Mutations in a nanobody designed against a Mesorhizobium DUF4160 domain-containing protein

Target, the DUF4160 domain-containing protein: MPTLKVLDGIKIQVFADDHNPPHFHALKGKYEVLIRIGSWNVLRGQMRRKDLDAVIAWANSHEEELRNEWTRLNG

Starting nanobody (VHH): EVQLVESGGGLVQPGRSLTLSCAASGFTISDFKVGWYRQAPGKQRELVAAIYRDVTGYADSVKGRFTISRDNAKNSIYLQMNSLRPEDTALYYCAAFNVYTANRDYWGQGTQVTVSS

Predicted complex (target, then binder):
């Protein structure tokens, strides 16, 4: 349910009852990263550069979707 | 000092086109996510279009009508706005985000676009 997209093994998720600023999670194996919606800055965690670049590219073409989902679940 | 300066706004009739420009100084736009956001009276600021490296994204309401581009040599970004509608009326902001350094969003002062008969 929190997973919006699986991108080459990376789960992109937005959670309910989460804290500001608006962000999404990306998970692959043991790696988890929290990324601020809009600016794409890493707030916490880490991920291999190749995977992080793919996540950010996807996020940039889906910013409206990410923000709408954040608002729906946390608004 | 970082500056983003928008231009090209104005009053136009429905169905017409405008091109917005944003000149950046104090940083190199090629390293940033850059984009256009808009705010209509009584509404929250919303994404219009953004570009990061070579990947673009658009709000659903403008897909097919608006095109974002950038010219790294001129350190500028543009928004081509075709088939304008009254609901496109808003204050349009240029914004820049350094993906690697988390602390600063840069915003222009905005340029007004009014679409009215």
């Amino acid at each position: 349910m929190p997973t919006l997209k699986v991108l080459d093994g990376i789960k992109i998720q937005v959670f309910a009852d989460d804290h500001n600023p608006p962000h999404f999670h990306a998970l692959k194996g043991k790696y988890e990263v929290l990324i601020r919606i809009g600016s794409w800055n890493v707030l916490r965690g880490q991920m291999r550069r190749k995977d992080l670049d793919a996540v950010i590219a996807w996020a940039n073409s889906h910013e409206e979707e990410l923000r709408n989902e954040w608002t729906r679940l946390n608004g | 000092e970082v500056q983003l300066v928008e231009s090209g706004g104005g009053l136009v009739q429905p169905g017409r086109s405008l091109t917005l420009s944003c000149a950046a100084s104090g940083f190199t736009i090629s390293d940033f996510k850059v984009g256009w956001y808009r705010q209509a009276p009584g509404k929250q600021r919303e994404l219009v279009a953004a570009i990061y490296r070579d990947v673009t994204g658009y709000a659903d309401s403008v897909k097919g009508r608006f095109t974002i581009s950038r010219d790294n040599a001129k350190n500028s970004i543009y928004l081509q706005m075709n088939s304008l509608r009254p609901e496109d009326t808003a204050l349009y902001y240029c914004a820049a985000f350094n993906v690697y350094t988390a602390n600063r969003d840069y915003w222009g002062q905005g340029t007004q676009v009014t679409v009215s008969s």

The site comprised a target loop, Gly38 to Asn41, the nearby strand residue Arg36, and a helical surface extending to Glu64. The nanobody's CDR3 lay along the loop and its CDR2 against the helical surface, while Lys33 of CDR1 reached both. Numbering is sequential along each chain and follows no antibody scheme. All structures and binding outcomes were predicted by computer, not measured. Each variant was built on, and compared with, the best design so far, called the reference.

A50G/V99Y changed Ala50 in CDR2, which grazed target Asn60 and Glu63, and Val99 in CDR3, which rested on target Trp40 and made a backbone hydrogen bond to Asn41. The pair was predicted to be severely damaging. No reliable complex emerged. Tyrosine may have been too large beside Trp40, or glycine may have loosened CDR2.

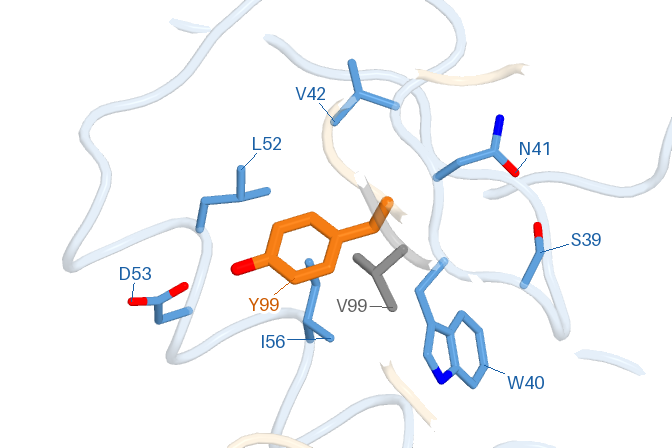
V99Y near target Trp40, Asn41 and Ile56, with the old side chain gray, the new one orange and target residues blue. The close-ups each come from a single predicted structure, whose polar contacts are dashed; only those that persist from model to model count as bonds in the text.

Y52K/R53S replaced two CDR2 residues: Tyr52, which lay against target Ile56 and Asn60, and Arg53, which formed a salt bridge with target Asp53. The variant came out far behind in the prediction and could not be placed with confidence. Losing aromatic packing and a charge pair together was a plausible cause.

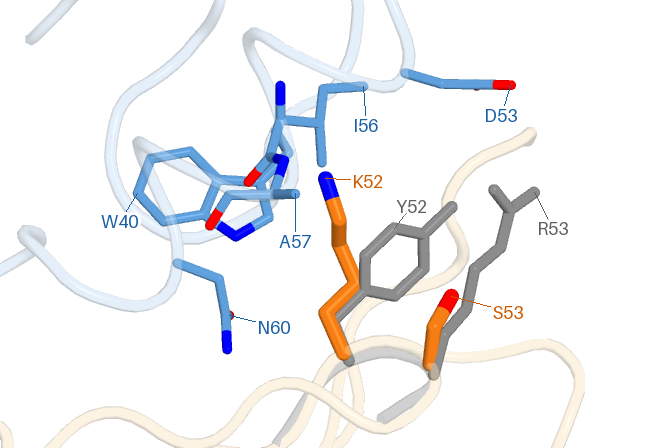
Y52K/R53S laid onto the reference pose, near target Asp53, Ile56 and Asn60.

T56N/Y100F altered Thr56 in CDR2, which brushed target Asn60 and Ser61, and Tyr100 in CDR3, which brushed target Asn41. It was predicted to bind more tightly and became the reference. Asn56 remained peripheral, whereas Phe100 packed against target Arg49, a possible source of the gain, although neither mutation was tested alone. Binder Ala102 lost its packing on Asn41, and binder Arg53 now sat near the like charge of Arg49.

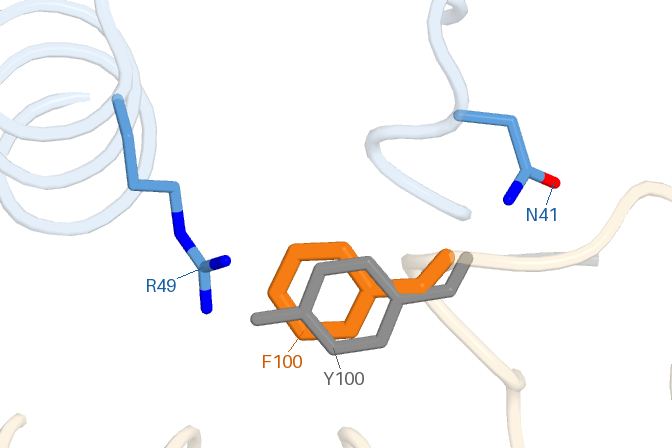
Y100F with target Asn41 and Arg49.

R53N/F97S removed Arg53, close to target Asp53 and Arg49, along with the CDR3 ring that covered target Ser39. By the model, this variant was much less likely to bind. Its placement was uncertain, but serine probably could not fill the space left by Phe97, and asparagine could not keep the salt bridge.

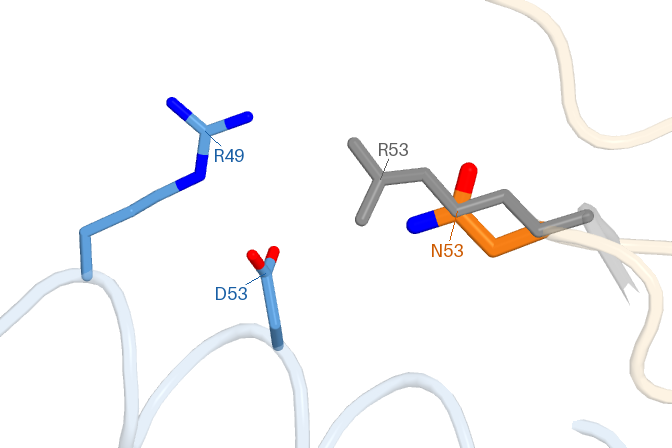
R53N with target Arg49 and Asp53.

In A59Y/T101Q, the original Ala59 of CDR2 had scarcely reached target Glu64, and Thr101 of CDR3 had a backbone hydrogen bond to target Asn41. The mutations were expected to reduce affinity sharply. Both added bulk, but there was no dependable structure to show whether crowding was responsible.

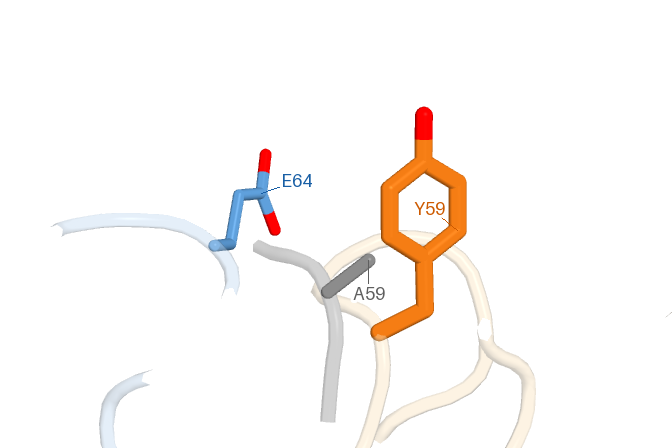
A59Y beside target Glu64.

N56D/N98S changed Asn56, at the edge of target Asn60 and Ser61, and Asn98 of CDR3, joined to target Asn41 by a backbone hydrogen bond. Predicted binding was far weaker. Asp56 stayed marginal, Ser98 only skimmed Asn41, and binder Val99 also lost its backbone bond there, although binder Asp60 gained packing on target Glu64. Asn98 may have held CDR3 in shape, but the added negative charge could also have contributed.

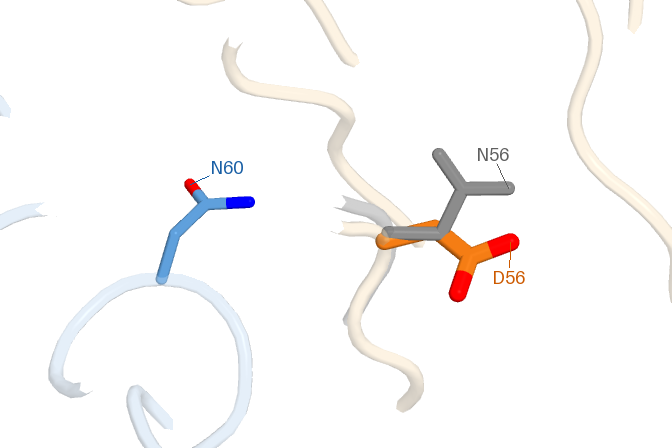
N56D beside target Asn60.

Y52G/V55S took the Tyr52 ring off target Ile56 and Asn60 and replaced Val55 of CDR2, which touched target Ala57 and had a backbone hydrogen bond to Asn60. The prediction put it well behind the reference, with no settled binding mode. Glycine at 52 would be expected to leave a gap and make the loop more flexible.

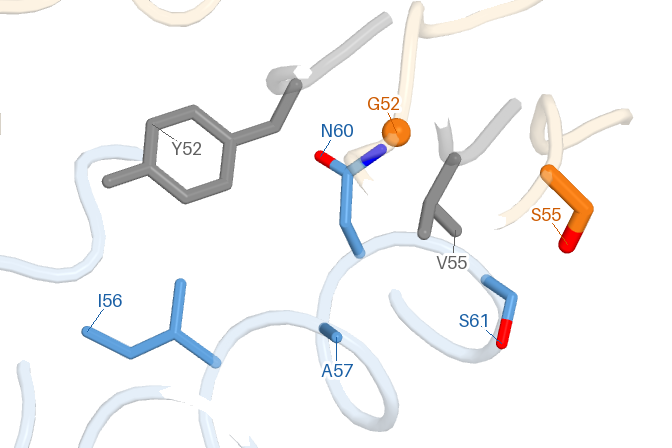
Y52G/V55S superimposed on the reference pose, with target Ile56, Ala57 and Asn60.

K33R/Y52Q combined another substitution of Tyr52 with one of Lys33, which packed against target Gly38 and Trp40, hydrogen-bonded to the Gly38 backbone and paired with Glu63. A large loss of affinity was predicted, and no credible complex was obtained. Arginine kept the charge, but its broad tip may not have fitted, while glutamine offered target Ile56 less nonpolar surface.

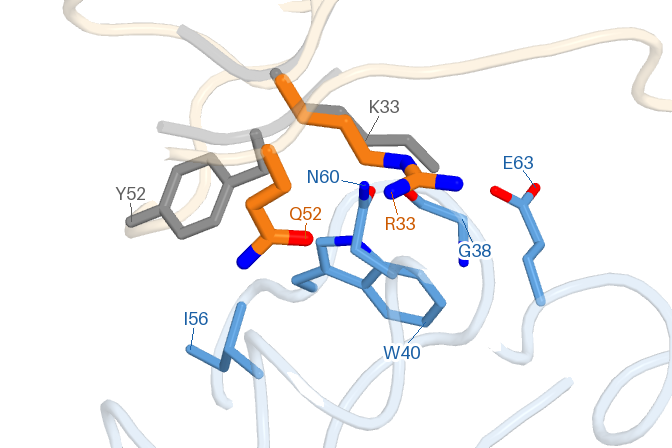
K33R/Y52Q laid onto the reference pose, with target Gly38, Trp40, Ile56 and Glu63.

R53Y/V55S exchanged Arg53, attracted by target Asp53 but close to Arg49, and Val55, which sat on target Ala57. The pair was predicted to be advantageous and was carried forward. Tyr53 made no persistent contact. Ser55 packed against target Ala57 and Asn60, kept the backbone bond, and added hydrogen bonds to Asn60 and the Ala57 backbone. A small hydroxyl group seemed to suit this surface, and relief of charge repulsion may have helped offset the lost salt bridge. In hindsight, Y52G was the likelier liability in Y52G/V55S.

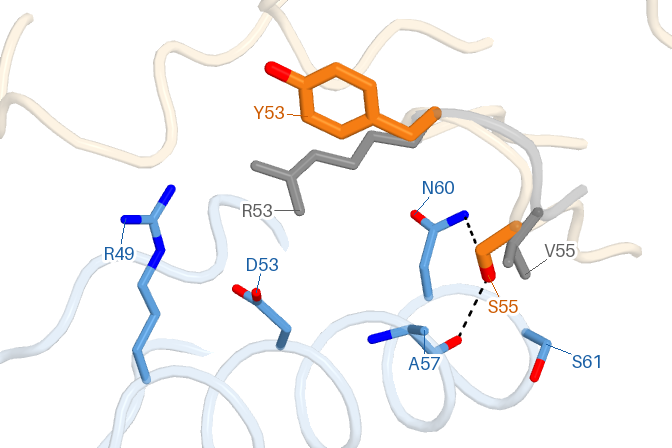
R53Y/V55S with target Arg49, Asp53, Ala57 and Asn60.

V99H/F100T replaced Val99, on target Trp40, and Phe100, which in the new reference only grazed target Asn41. The variant was predicted to bind much more weakly. His99 reached target Trp40 and Ile56, but binder positions 98 and 99 both lost their backbone bonds to Asn41, and Ser55 lost its packing on target Asn60. The larger side chain at 99 may have displaced the CDR3 backbone.

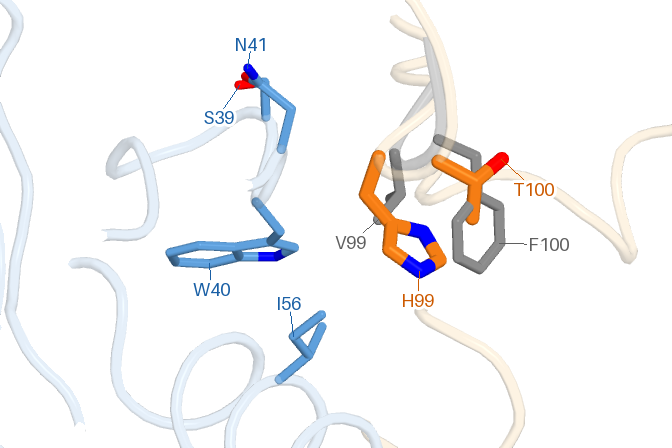
V99H/F100T with target Trp40, Asn41 and Ile56.

Y52Q/A102H changed Tyr52, the partner of target Ile56 and Asn60, and Ala102 of CDR3, in faint contact with target Asn41. Binding became far less likely by the model, which found no convincing arrangement. Loss of the ring was again a reasonable explanation, though an effect of His102 could not be excluded.

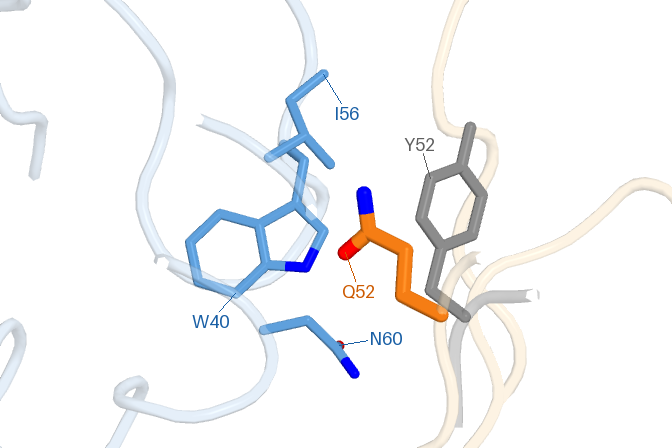
Y52Q overlaid on the reference pose, with target Trp40, Ile56 and Asn60.

K33R/N98S altered the lysine spanning target Gly38, Trp40 and Glu63 and the asparagine bonded to target Asn41. This combination was predicted to be highly damaging and gave no trustworthy structure. Tyr52 was intact here, suggesting that at least one of the contacts with the target loop mattered in its own right.

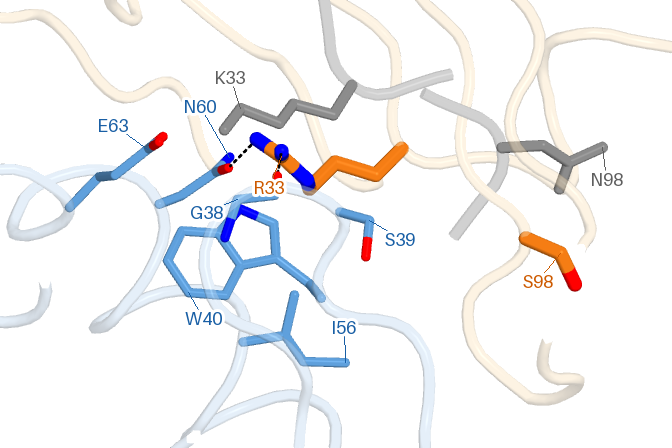
K33R/N98S with target Gly38, Ser39, Trp40 and Glu63.

S55W/N98T replaced Ser55, hydrogen-bonded to target Ala57 and Asn60, and Asn98, with its backbone bond to target Asn41. It fell far behind in the prediction, and its position was unresolved. Tryptophan was probably too bulky for the serine's close approach, and branched threonine may have distorted CDR3.

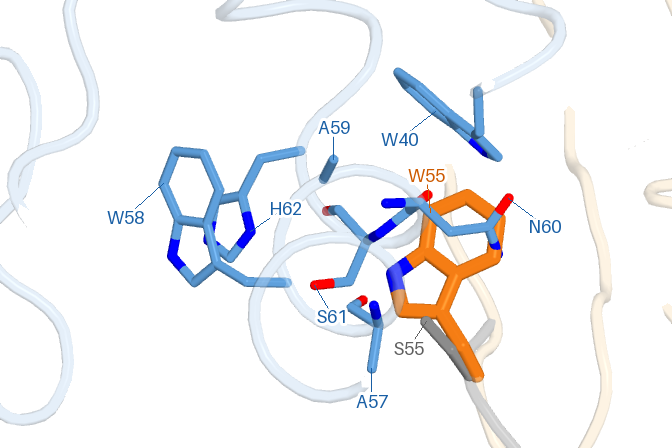
S55W laid onto the reference pose, near target Ala57, Asn60 and Ser61.

S55V/N56T restored the starting residues in place of Ser55, bonded to target Ala57 and Asn60, and Asn56, lightly touching target Asn60 and Ser61. The reversion was expected to reduce affinity greatly. No reliable complex was found. With the salt bridge from binder position 53 gone, the interface may have come to depend on the serine's hydrogen bonds.

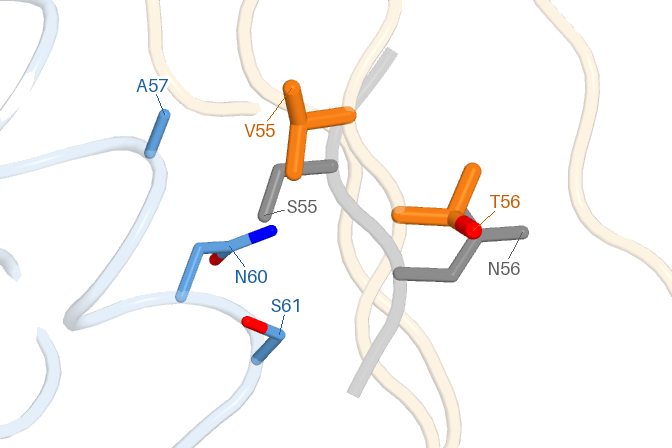
S55V/N56T with target Ala57, Asn60 and Ser61.

V99S/F100T put small polar residues in place of Val99, against target Trp40, and Phe100, near target Asn41. Much weaker binding was predicted. Ser99 only skimmed target Ser39 to Asn41, Thr100 had no lasting contact, and the backbone bonds from binder positions 98 and 99 disappeared. Alongside the tyrosine and histidine variants, this suggested a need for a compact hydrophobic residue at 99, although it was never mutated alone.

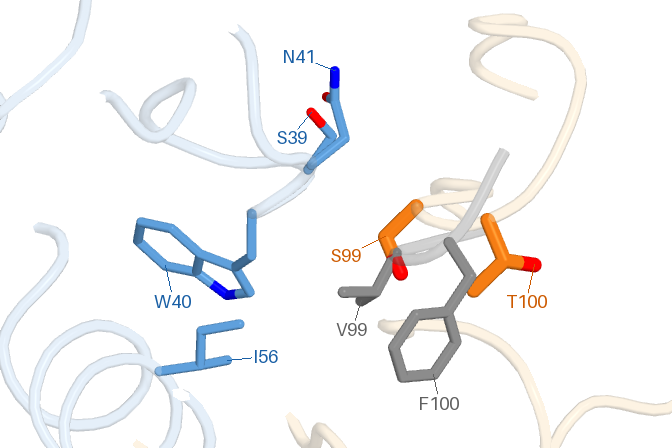
V99S/F100T with target Ser39, Trp40 and Asn41.

F100Q/N103G changed two CDR3 residues, Phe100 at the fringe of target Asn41 and Asn103, which had no stable target contact. The variant came out ahead in the prediction and became the reference. Gln100 remained marginal and Gly103 stayed off the target, while binder framework Tyr37 gained packing on target Glu63. The contacts at the mutated positions did not explain the gain; glycine may have eased the turn of the loop.

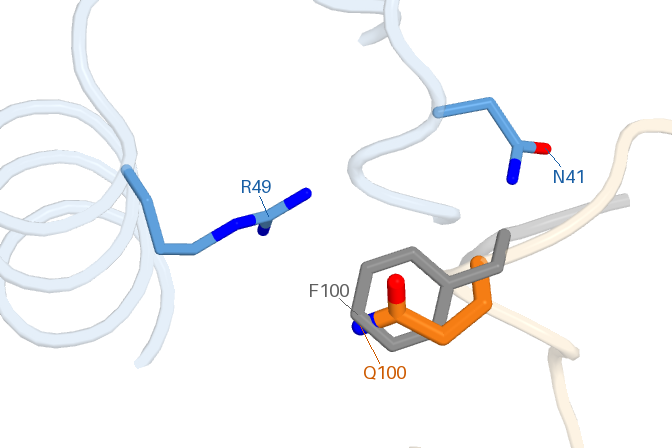
F100Q with target Asn41 and Arg49.

Y52Q/T101L replaced Tyr52, still on target Ile56 and Asn60, and Thr101, by now only brushing target Asn41. The model rated it much less likely to bind and gave no clear placement. Leucine's share was unknown, but the result matched every other removal of the Tyr52 ring.

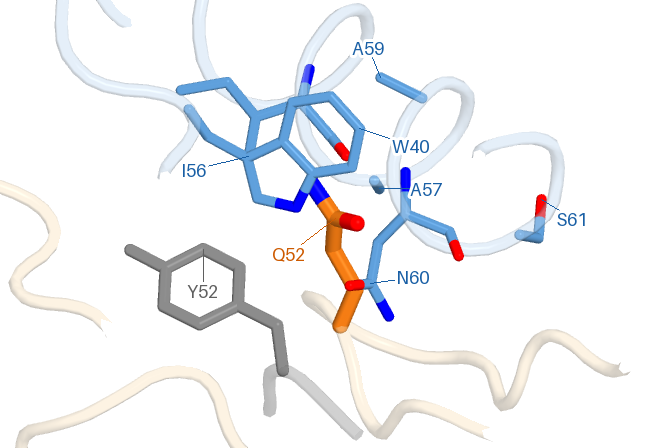
Y52Q superimposed on the reference pose, with target Trp40, Ile56, Ala57 and Asn60.

S55A/D105K removed the hydroxyl facing target Ala57 and Asn60 and reversed the charge of Asp105 in CDR3, the salt-bridge partner of target Arg36. The mutations were predicted to be strongly damaging. No dependable structure resulted, but lysine would be expected to repel Arg36, and alanine cannot form side-chain hydrogen bonds.

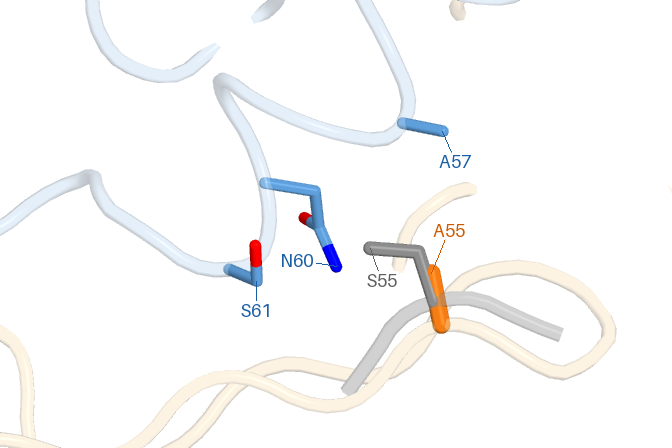
S55A overlaid on the reference pose, with target Ala57, Asn60 and Ser61.

G57N/A102V enlarged Gly57 of CDR2, which just reached target Asn60 and Ser61, and Ala102, which just reached target Asn41. Predicted affinity dropped steeply, and the nanobody could not be positioned reliably. Such slight contacts did not account for the loss, although either position may have lacked room for a larger side chain.

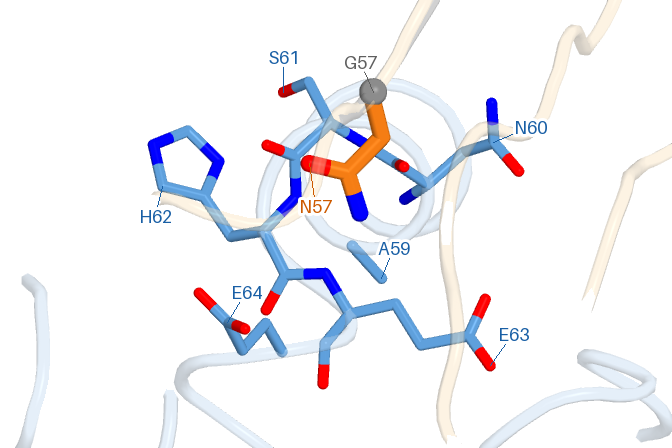
G57N laid onto the reference pose, near target Asn60, Ser61 and Glu63.

The best design overall carried R53Y/V55S/T56N/Y100Q/N103G. It came out far ahead of the starting nanobody in the prediction, with a confidently modelled interface.

Its sequence: EVQLVESGGGLVQPGRSLTLSCAASGFTISDFKVGWYRQAPGKQRELVAAIYYDSNGYADSVKGRFTISRDNAKNSIYLQMNSLRPEDTALYYCAAFNVQTAGRDYWGQGTQVTVSS

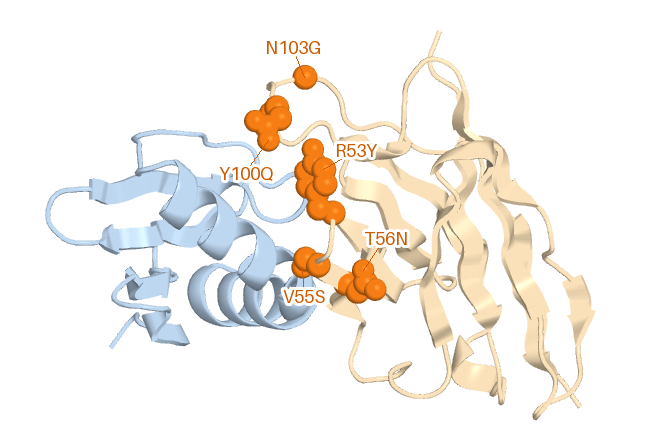
The whole final complex, with the target pale blue, the binder pale orange and side chains that differ from the start as orange spheres.

Taken together, the predictions favored a binder that held both the target's loop and its helical surface. On the loop side, they favored an aromatic Phe97 on target Ser39, a compact hydrophobic Val99 on target Trp40, backbone hydrogen bonds from Asn98 and Val99 to target Asn41, and an acidic Asp105 opposite target Arg36. Lys33 linked that loop to target Glu63, which also met binder framework residues Tyr37 and Leu47. On the helical side, they favored an aromatic Tyr52 over target Ile56 and Asn60, and a small, hydrogen-bonding Ser55 at target Ala57 and Asn60. Binder Asp60 kept a backbone bond to target Glu64 despite their like charges.

Binder positions 53, 56, 100 and 103 accepted change in particular combinations. The predictions disfavored variants that removed the ring at 52 or 97, replaced Lys33, Ser55, Asn98 or Val99, reversed the charge at 105, or added bulk at 57, 59, 101 or 102. Because every variant carried two mutations, these preferences at single positions remained inferences.